User: The target is a DNA mismatch repair protein MutS-like N-terminal domain-containing protein from Bacteroidales: METNNQNQEKSLLESYNWMKSKHPDAVFLFRSGDSYEAYKGDAERIGHTLSIGVSKESVGDMGTIPVVSFPMADLDVNLPKLIRKGLRVAICDKR

The starting binder is a nanobody: QVQLVESGGGLVQAGGSLRLSCGASGTSVTIDDMGWYRQASGKQRELVASITSGGRIKYADSVKGRFTISRDNAKNTVYLQMNSLKPEDTAVYYCKAESWSGLVLRIYWGQGTQVTVSS

A model of the two together, with the target as the first chain:
């Protein structure tokens, strides 16, 4: 196998797929350091709803994908906005 | 803020038994689903067993009849009794908990506990 970073980043795709398969209608926010991040279609939906720019970033074994990020401290402001739009939101403390 | 703490992992000979525990601390919220997942080196993480607060249980086919999941709702603690262990059960075992509040689902993972089954 490759480096430790690549091994951990490869397992991110597996974790994401497991969670999406159990909760296919939810948009996912993942804690990453001091921020929450969303990926792929979730990033597009969350970025649109919150008027936050969507970046294309290389994210582990998920490849170059859409990413939205905002500070953890902004969750109290951002989460209600998502809920008011009728989104189901899954908040993962890790991975 | 909820934290999950696993315990009970270790080294055991094939045919032996281990009991894993996972307690959710720092919460006044109801934990709806709890479960165990495992990941062997170089393999995908897989469901081992899950249990709802109402007691509905799921097992992976590979562990049916050998593993038993249970929970203590008052302590927000889930257990995994692992009997007839095989070397193929060697993995890091992760506790997972889910809690709904309206449209918001919070998903928590433990740090993992190593289980090693020697032949």
């Amino acid at each position: 196998m490759e480096t430790n970073n690549q091994n951990q980043e490869k397992s991110l795709l597996e974790s994401y797929n497991w969670m999406k398969s159990k909760h296919p209608d939810a948009v996912f926010l993942f804690r990453s350091g001091d921020s929450y991040e969303a990926y792929k279609g979730d990033a597009e939906r969350i970025g649109h709803t919150l008027s936050i720019g969507v970046s294309k970033e290389s994210v582990g074994d998920m490849g170059t994908i859409p990413v939205v990020s905002f500070p953890m401290a902004d969750l109290d402001v951002n989460l209600p906005k998502l809920i008011r739009k009728g989104l189901r939101v899954a908040i993962c403390d890790k991975r | 803020q909820v934290q999950l703490v696993e315990s009970g992992g270790g080294l055991v000979q094939a045919g032996g038994s281990l009991r894993l525990s996972c307690g959710a601390s720092g919460t006044s919220v109801t934990i709806d689903d709890m479960g165990w997942y495992r990941q062997a080196s170089g393999k995908q993480r897989e469901l081992v067993a899950s249990i709802t607060s109402g007691g509905r249980i799921k097992y992976a086919d590979s562990v049916k009849g050998r593993f038993t999941i249970s929970r203590d709702n008052a302590k927000n603690t889930v257990y995994l009794q692992m009997n007839s262990l095989k070397p193929e059960d060697t993995a890091v075992y992760y506790c997972k908990a889910e809690s709904w509040s309206g449209l918001v689902l919070r998903i928590y993972w433990g740090q993992g506990t190593q289980v090693t089954v020697s032949s």

Where do they meet?

Reply: Numbering sequentially along each chain, the nanobody's CDR3 loop runs beside a target strand, with binder Leu103, Leu105 and Ile107 making backbone hydrogen bonds to target Val89, Ile91 and Asp93. Binder Val104 rests against target Leu79, Ile83 and Ile91, while binder Asp33 and Glu98 form salt bridges with target Lys22. All structures and binding outcomes here are computed predictions, not measurements.

User: Would changing binder Ile107 to Thr help or hurt the interaction?

Reply: Neither, really, in the prediction. Isoleucine lies against target Cys92 and pairs its backbone with Ile91 and Asp93. The smaller, polar threonine holds no lasting contact. The nanobody shifts and gains contacts with target Ser21 and Lys22, which may compensate. The starting design remains the current lead.

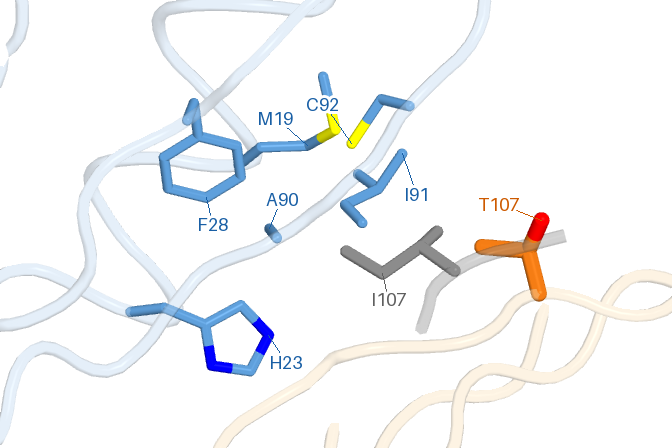
Ile107 to Thr, with the old side chain gray, the new one orange, and target residues including Ile91 and Cys92 blue. In every panel, a dashed line is a polar contact in that particular model; the discussion ignores those that don't recur across predictions.

User: Verdict on Leu105 to Glu?

Reply: Detrimental to predicted binding. Leucine sits in the middle of the paired stretch, against target His23 and Ala90. The glutamate variant cannot be placed reliably, so its contacts are unknown, but a charge is probably costly in this sheltered spot. Leucine stays.

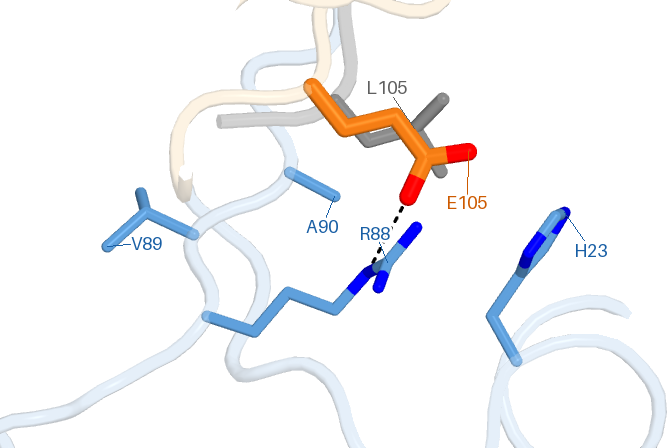
Leu105 to Glu, near target His23, Val89 and Ala90.

User: How does Asp33 to Glu with Leu103 to Phe look for binding?

Reply: Unremarkable, with predicted binding about unchanged. In CDR1, the longer acid keeps the salt bridge to target Lys22. Phenylalanine, like leucine, touches target Ile83 and Arg88 and pairs with the Val89 backbone, so the ring seems to add little. Neither substitution is kept.

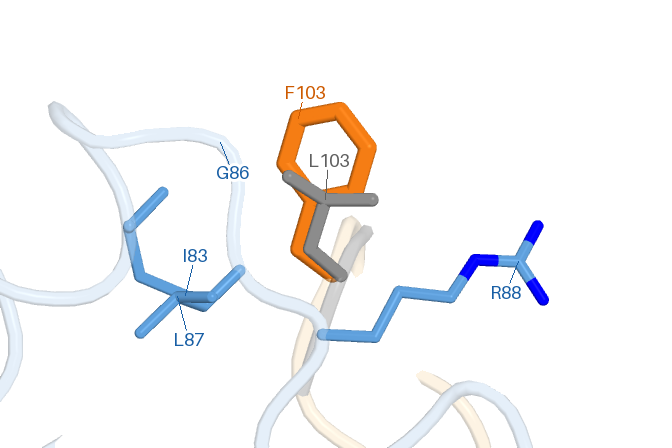
Leu103 to Phe, near target Ile83 and Arg88.

User: Does Lys96 to Tyr make the nanobody less effective at binding?

Reply: No, it is predicted to be more effective. At the base of CDR3, lysine sits close to another positive charge, target Lys22. Tyrosine instead settles against that residue and target Trp18. Binder Gln39 gains a hydrogen bond to target Glu14 and binder Trp109 meets Trp18, although binder Ile107 loses its backbone bond to target Asp93. Less repulsion and more packing plausibly help in this setting. This variant becomes the current lead.

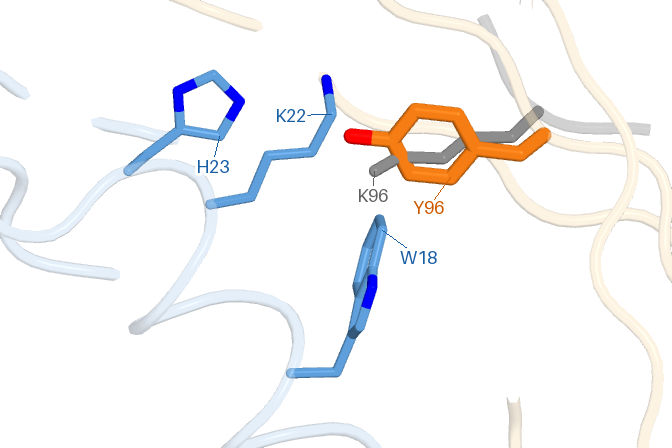
Lys96 to Tyr, near target Trp18, Lys22 and His23.

User: Would you expect Glu98 to Tyr with Leu103 to Lys to destabilise the complex?

Reply: Yes, the modelled complex is destabilised. In CDR3, Tyr98 touches target Lys22 and His23 and preserves the hydrogen bond to His23, but cannot replace the salt bridge. Lys103 touches target Ile83, as leucine does. Losing the acid may outweigh a new hydrogen bond from binder Arg45 to target Ser15, though either substitution could be responsible. Both are dropped.

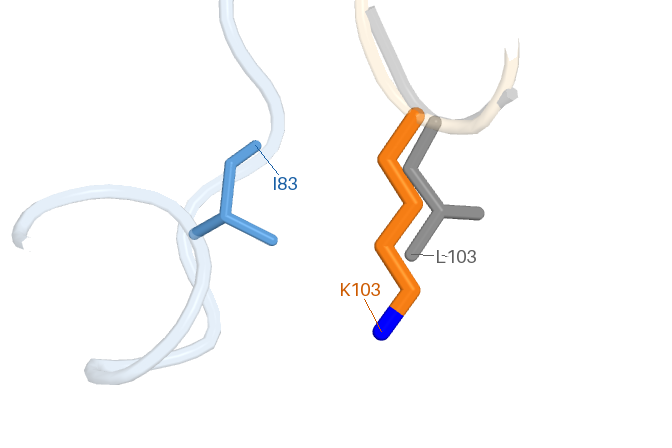
Leu103 to Lys, beside target Ile83.

User: Would Glu98 to Ser with Ser99 to Ala help or hurt?

Reply: Hurt, and badly, by the prediction. Serine gives up the charge and reach with which glutamate engages target Lys22 and His23, while binder Ser99 has no regular contact to lose. That casts suspicion on position 98, but no dependable pose emerges, and alanine might also alter the loop. The current lead stands.

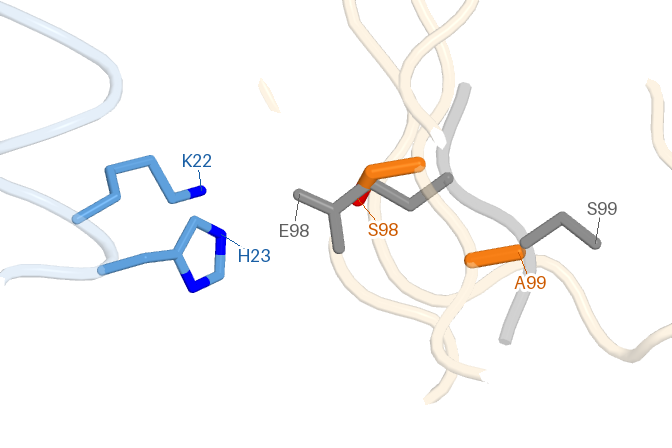
Glu98 to Ser and Ser99 to Ala, near target Lys22 and His23.

User: What is the verdict on Leu103 to Gln?

Reply: Beneficial for computed binding. In the current lead, leucine only rests on target Ile83. Glutamine preserves that contact and adds a hydrogen bond to target Arg88 and backbone pairing with Val89. Binder Trp109 also reaches target Arg95. A carbon stem with a polar tip seems well suited to this partly greasy, partly polar patch. Gln103 joins Tyr96 in the current lead.

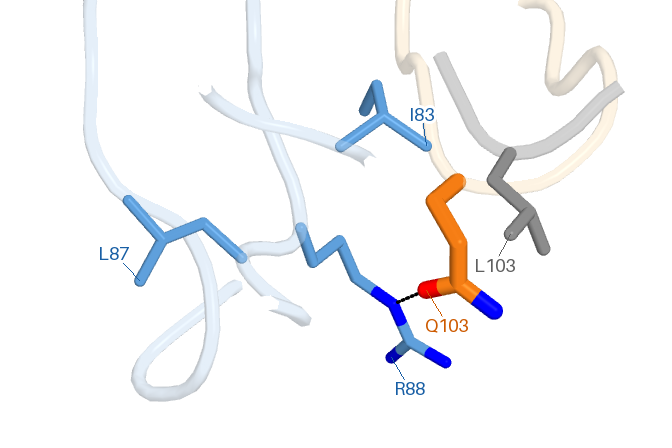
Leu103 to Gln, near target Ile83, Leu87 and Arg88.

User: How does Glu98 to His look?

Reply: Poor; predicted binding deteriorates. Glutamate lies against target Lys22 and His23, forming a salt bridge with the first and a hydrogen bond with the second. Histidine only grazes His23, and binder Trp109 loses target Arg95. This single substitution suggests that the acid matters in the current lead, which keeps it.

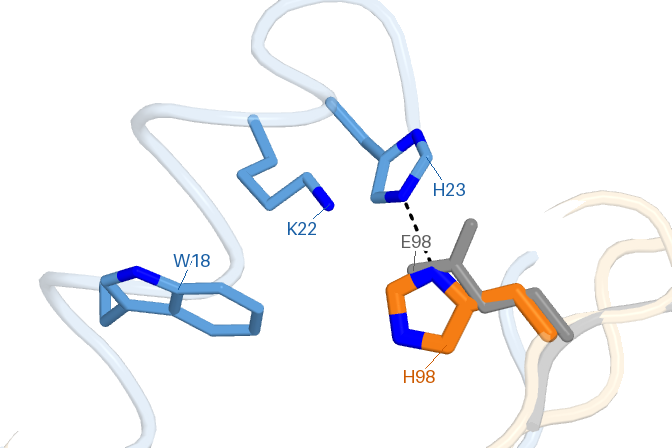
Glu98 to His, near target Trp18, Lys22 and His23.

User: Does Thr30 to Ser make the binder less effective?

Reply: No; it is predicted to be about equally effective. Neither residue at this CDR1 position makes a persistent target contact, so removing a methyl group probably matters little. Threonine stays.

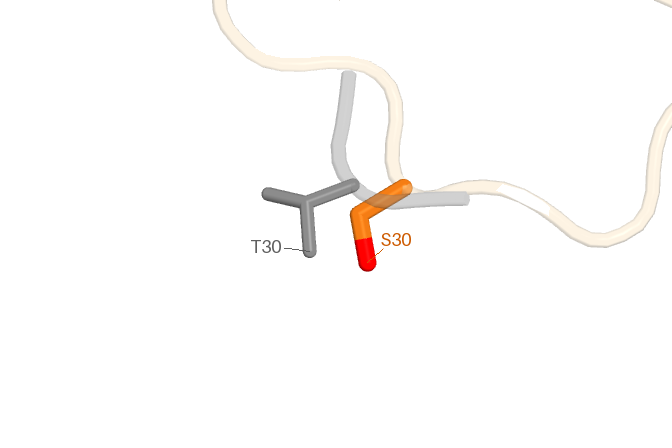
Thr30 to Ser, with no target residue close enough to show.

User: Would you expect Tyr96 to Lys with Glu98 to Thr to destabilise the complex?

Reply: Yes, a less stable complex is expected. Tyrosine's packing on target Trp18 gives way to glancing lysine contacts with Trp18 and His23. Threonine loses glutamate's hold on target Lys22 and His23. The salt bridge from binder Asp33 also disappears, as does the contact between binder Trp109 and target Arg95. The two substitutions' effects cannot be separated, and neither is kept.

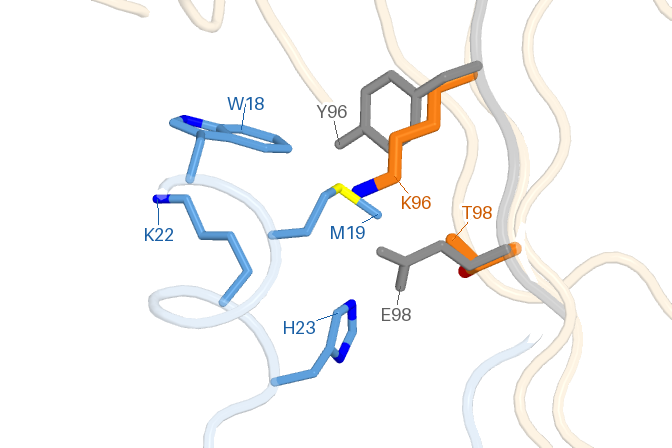
Tyr96 to Lys and Glu98 to Thr, near target Trp18, Lys22 and His23.

User: Would Asp32 to Tyr with Tyr96 to Lys help or hurt?

Reply: Help, according to the prediction. Position 32 in CDR1 has no settled target contact before or after, and Lys96 only brushes target Trp18, where tyrosine packs. Both salt bridges to target Lys22 vanish. However, binder Arg45 gains a hydrogen bond to target Ser15, and binder Gln103 bonds to the backbone of target Ile83 and Leu87.

The contacts at the substituted positions do not explain the gain, but evidently neither Tyr96 nor those salt bridges are indispensable. The current lead now carries Tyr32 and Gln103, with lysine restored at 96.

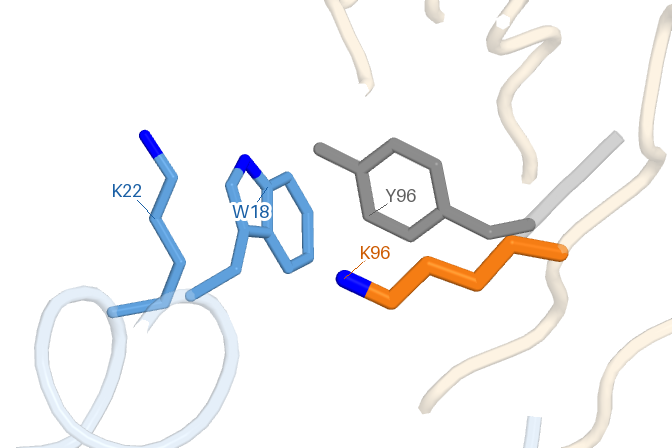
Tyr96 to Lys, near target Trp18 and Lys22.

User: Verdict on Lys96 to Arg?

Reply: Detrimental, as modelled. Arginine lies more fully against target Trp18 than lysine does, but binder Arg45 loses its bond to target Ser15. The bulkier charged group may disturb its surroundings, so more contact with Trp18 is no guarantee of improvement. Lysine stays.

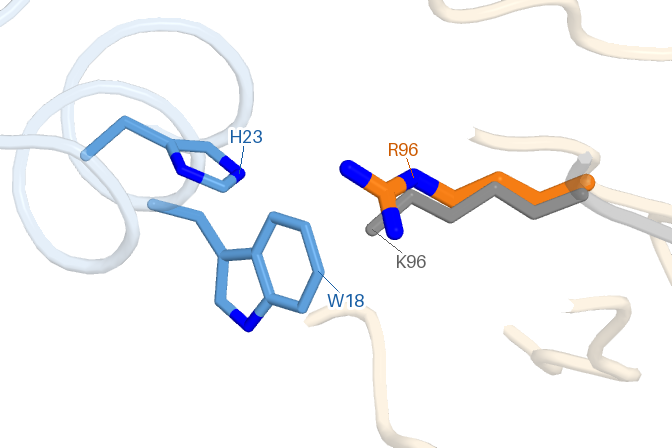
Lys96 to Arg, near target Trp18 and His23.

User: How does Leu105 to Asn look for binding?

Reply: Poor, with weaker binding predicted. Asparagine retains the backbone bonds to target Val89 and Ile91 and the contact with Ala90, but trades packing on His23 for a hydrogen bond. Binder Trp109 also stops resting on target Asp93. Together with the glutamate result, this suggests that position 105 needs hydrophobic bulk. Leucine is retained.

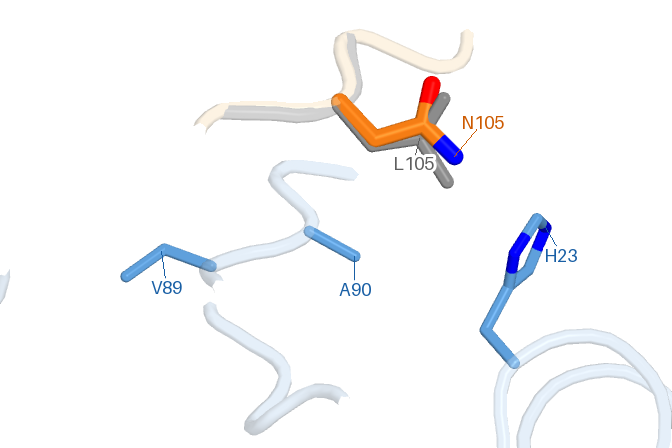
Leu105 to Asn, near target His23, Val89 and Ala90.

User: Does Ile107 to Val with Tyr108 to Glu render the binder less effective?

Reply: Yes, far less effective in the prediction. Valine keeps the contact with target Cys92 and the backbone bond to Ile91, but loses those to Arg31 and Asp93. Next along CDR3, a ring lying against target Arg31 becomes an acid near target Asp93. The pose shifts, and binder Arg45 and Trp109 lose contacts. Repulsion between the acids may contribute, though neither substitution is tested alone. Both are dropped.

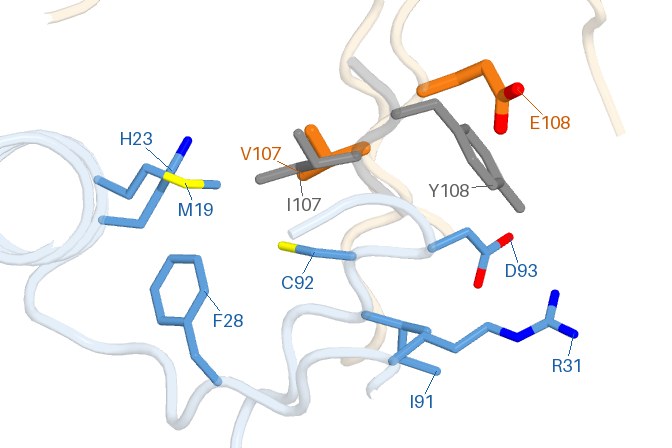
Ile107 to Val and Tyr108 to Glu, near target Arg31, Ile91, Cys92 and Asp93.

User: Would you expect Ile31 to Leu with Gln103 to Arg to destabilise the complex?

Reply: No, the complex is predicted to be stabilised. Position 31 in CDR1 has no sustained target contact either way. Arginine keeps glutamine's bonds to the backbone of target Leu87 and Val89, exchanges the one to Ile83 for one to Gly86, and lies along Ile83 and Arg88. Its long stem and hydrogen-bond donors may outweigh the nearby positive charge of Arg88, although Leu31 could contribute indirectly. Both enter the current lead.

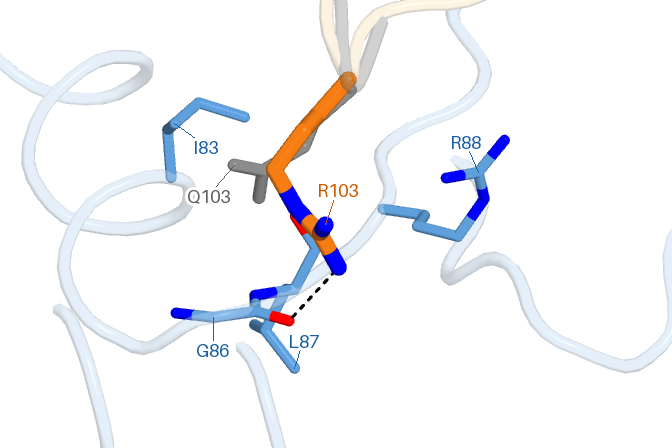
Gln103 to Arg, near target Ile83, Gly86, Leu87 and Arg88.

User: Would Val104 to Arg with Leu105 to Ala help or hurt?

Reply: Hurt, with a large predicted loss. Valine fits against hydrophobic target Leu79, Ile83 and Ile91, and leucine covers target His23 and Ala90. The variant has no trustworthy pose, but plausibly it forces a bulky charge into one patch while leaving the other underfilled. Neither substitution is kept.

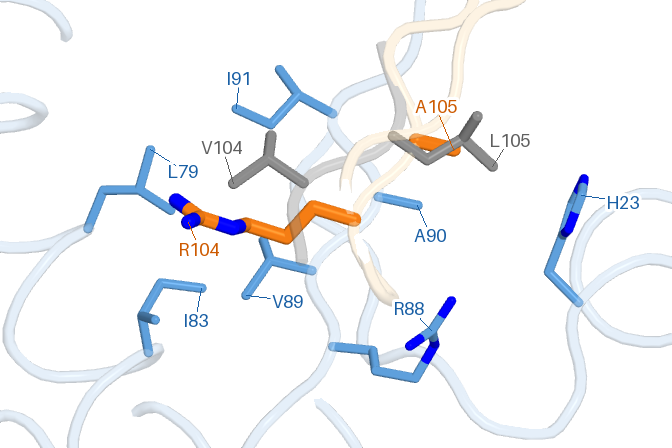
Val104 to Arg and Leu105 to Ala, laid onto the earlier design's pose near target His23, Leu79, Ile83, Ala90 and Ile91.

User: Which design comes out best overall?

Reply: The one carrying Ile31 to Leu, Asp32 to Tyr and Leu103 to Arg, which is predicted to bind far better than the start: QVQLVESGGGLVQAGGSLRLSCGASGTSVTLYDMGWYRQASGKQRELVASITSGGRIKYADSVKGRFTISRDNAKNTVYLQMNSLKPEDTAVYYCKAESWSGRVLRIYWGQGTQVTVSS

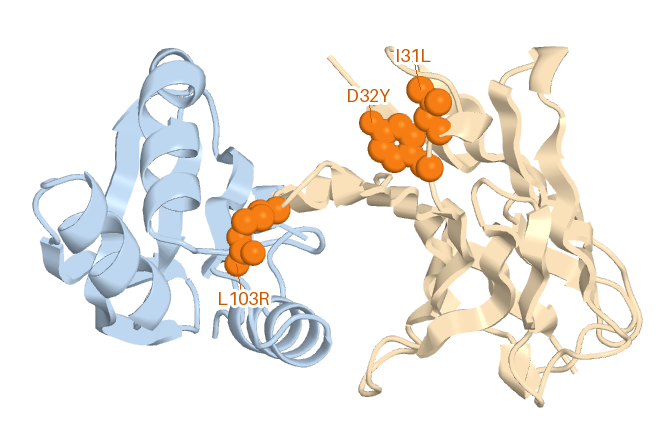
The whole final complex, with the target pale blue, the binder pale orange, and side chains that differ from the start as orange spheres.

User: What does this target want from a binder?

Reply: The predictions favor a CDR3 whose backbone at 103, 105 and 107 pairs with target Val89, Ile91 and Asp93, supported by hydrophobic side chains at binder 104 and 105. At 103 they favor a long side chain with a hydrogen-bonding tip, such as glutamine or arginine. The best design also keeps Ile107 against target Cys92 and Tyr108 against target Arg31, while its framework residues Tyr37, Arg45 and Trp109 gather around target Trp18.

Binder position 96 takes lysine or tyrosine depending on context, whereas arginine fares worse than lysine. Glutamate is favored at 98: every variant replacing it does worse, although its salt bridge is absent from the best design. The predictions argue against polar residues at 105 and, less certainly because they come from paired substitutions, against a bulky charge at 104, a small side chain at 105, or an acid at 108 beside target Asp93.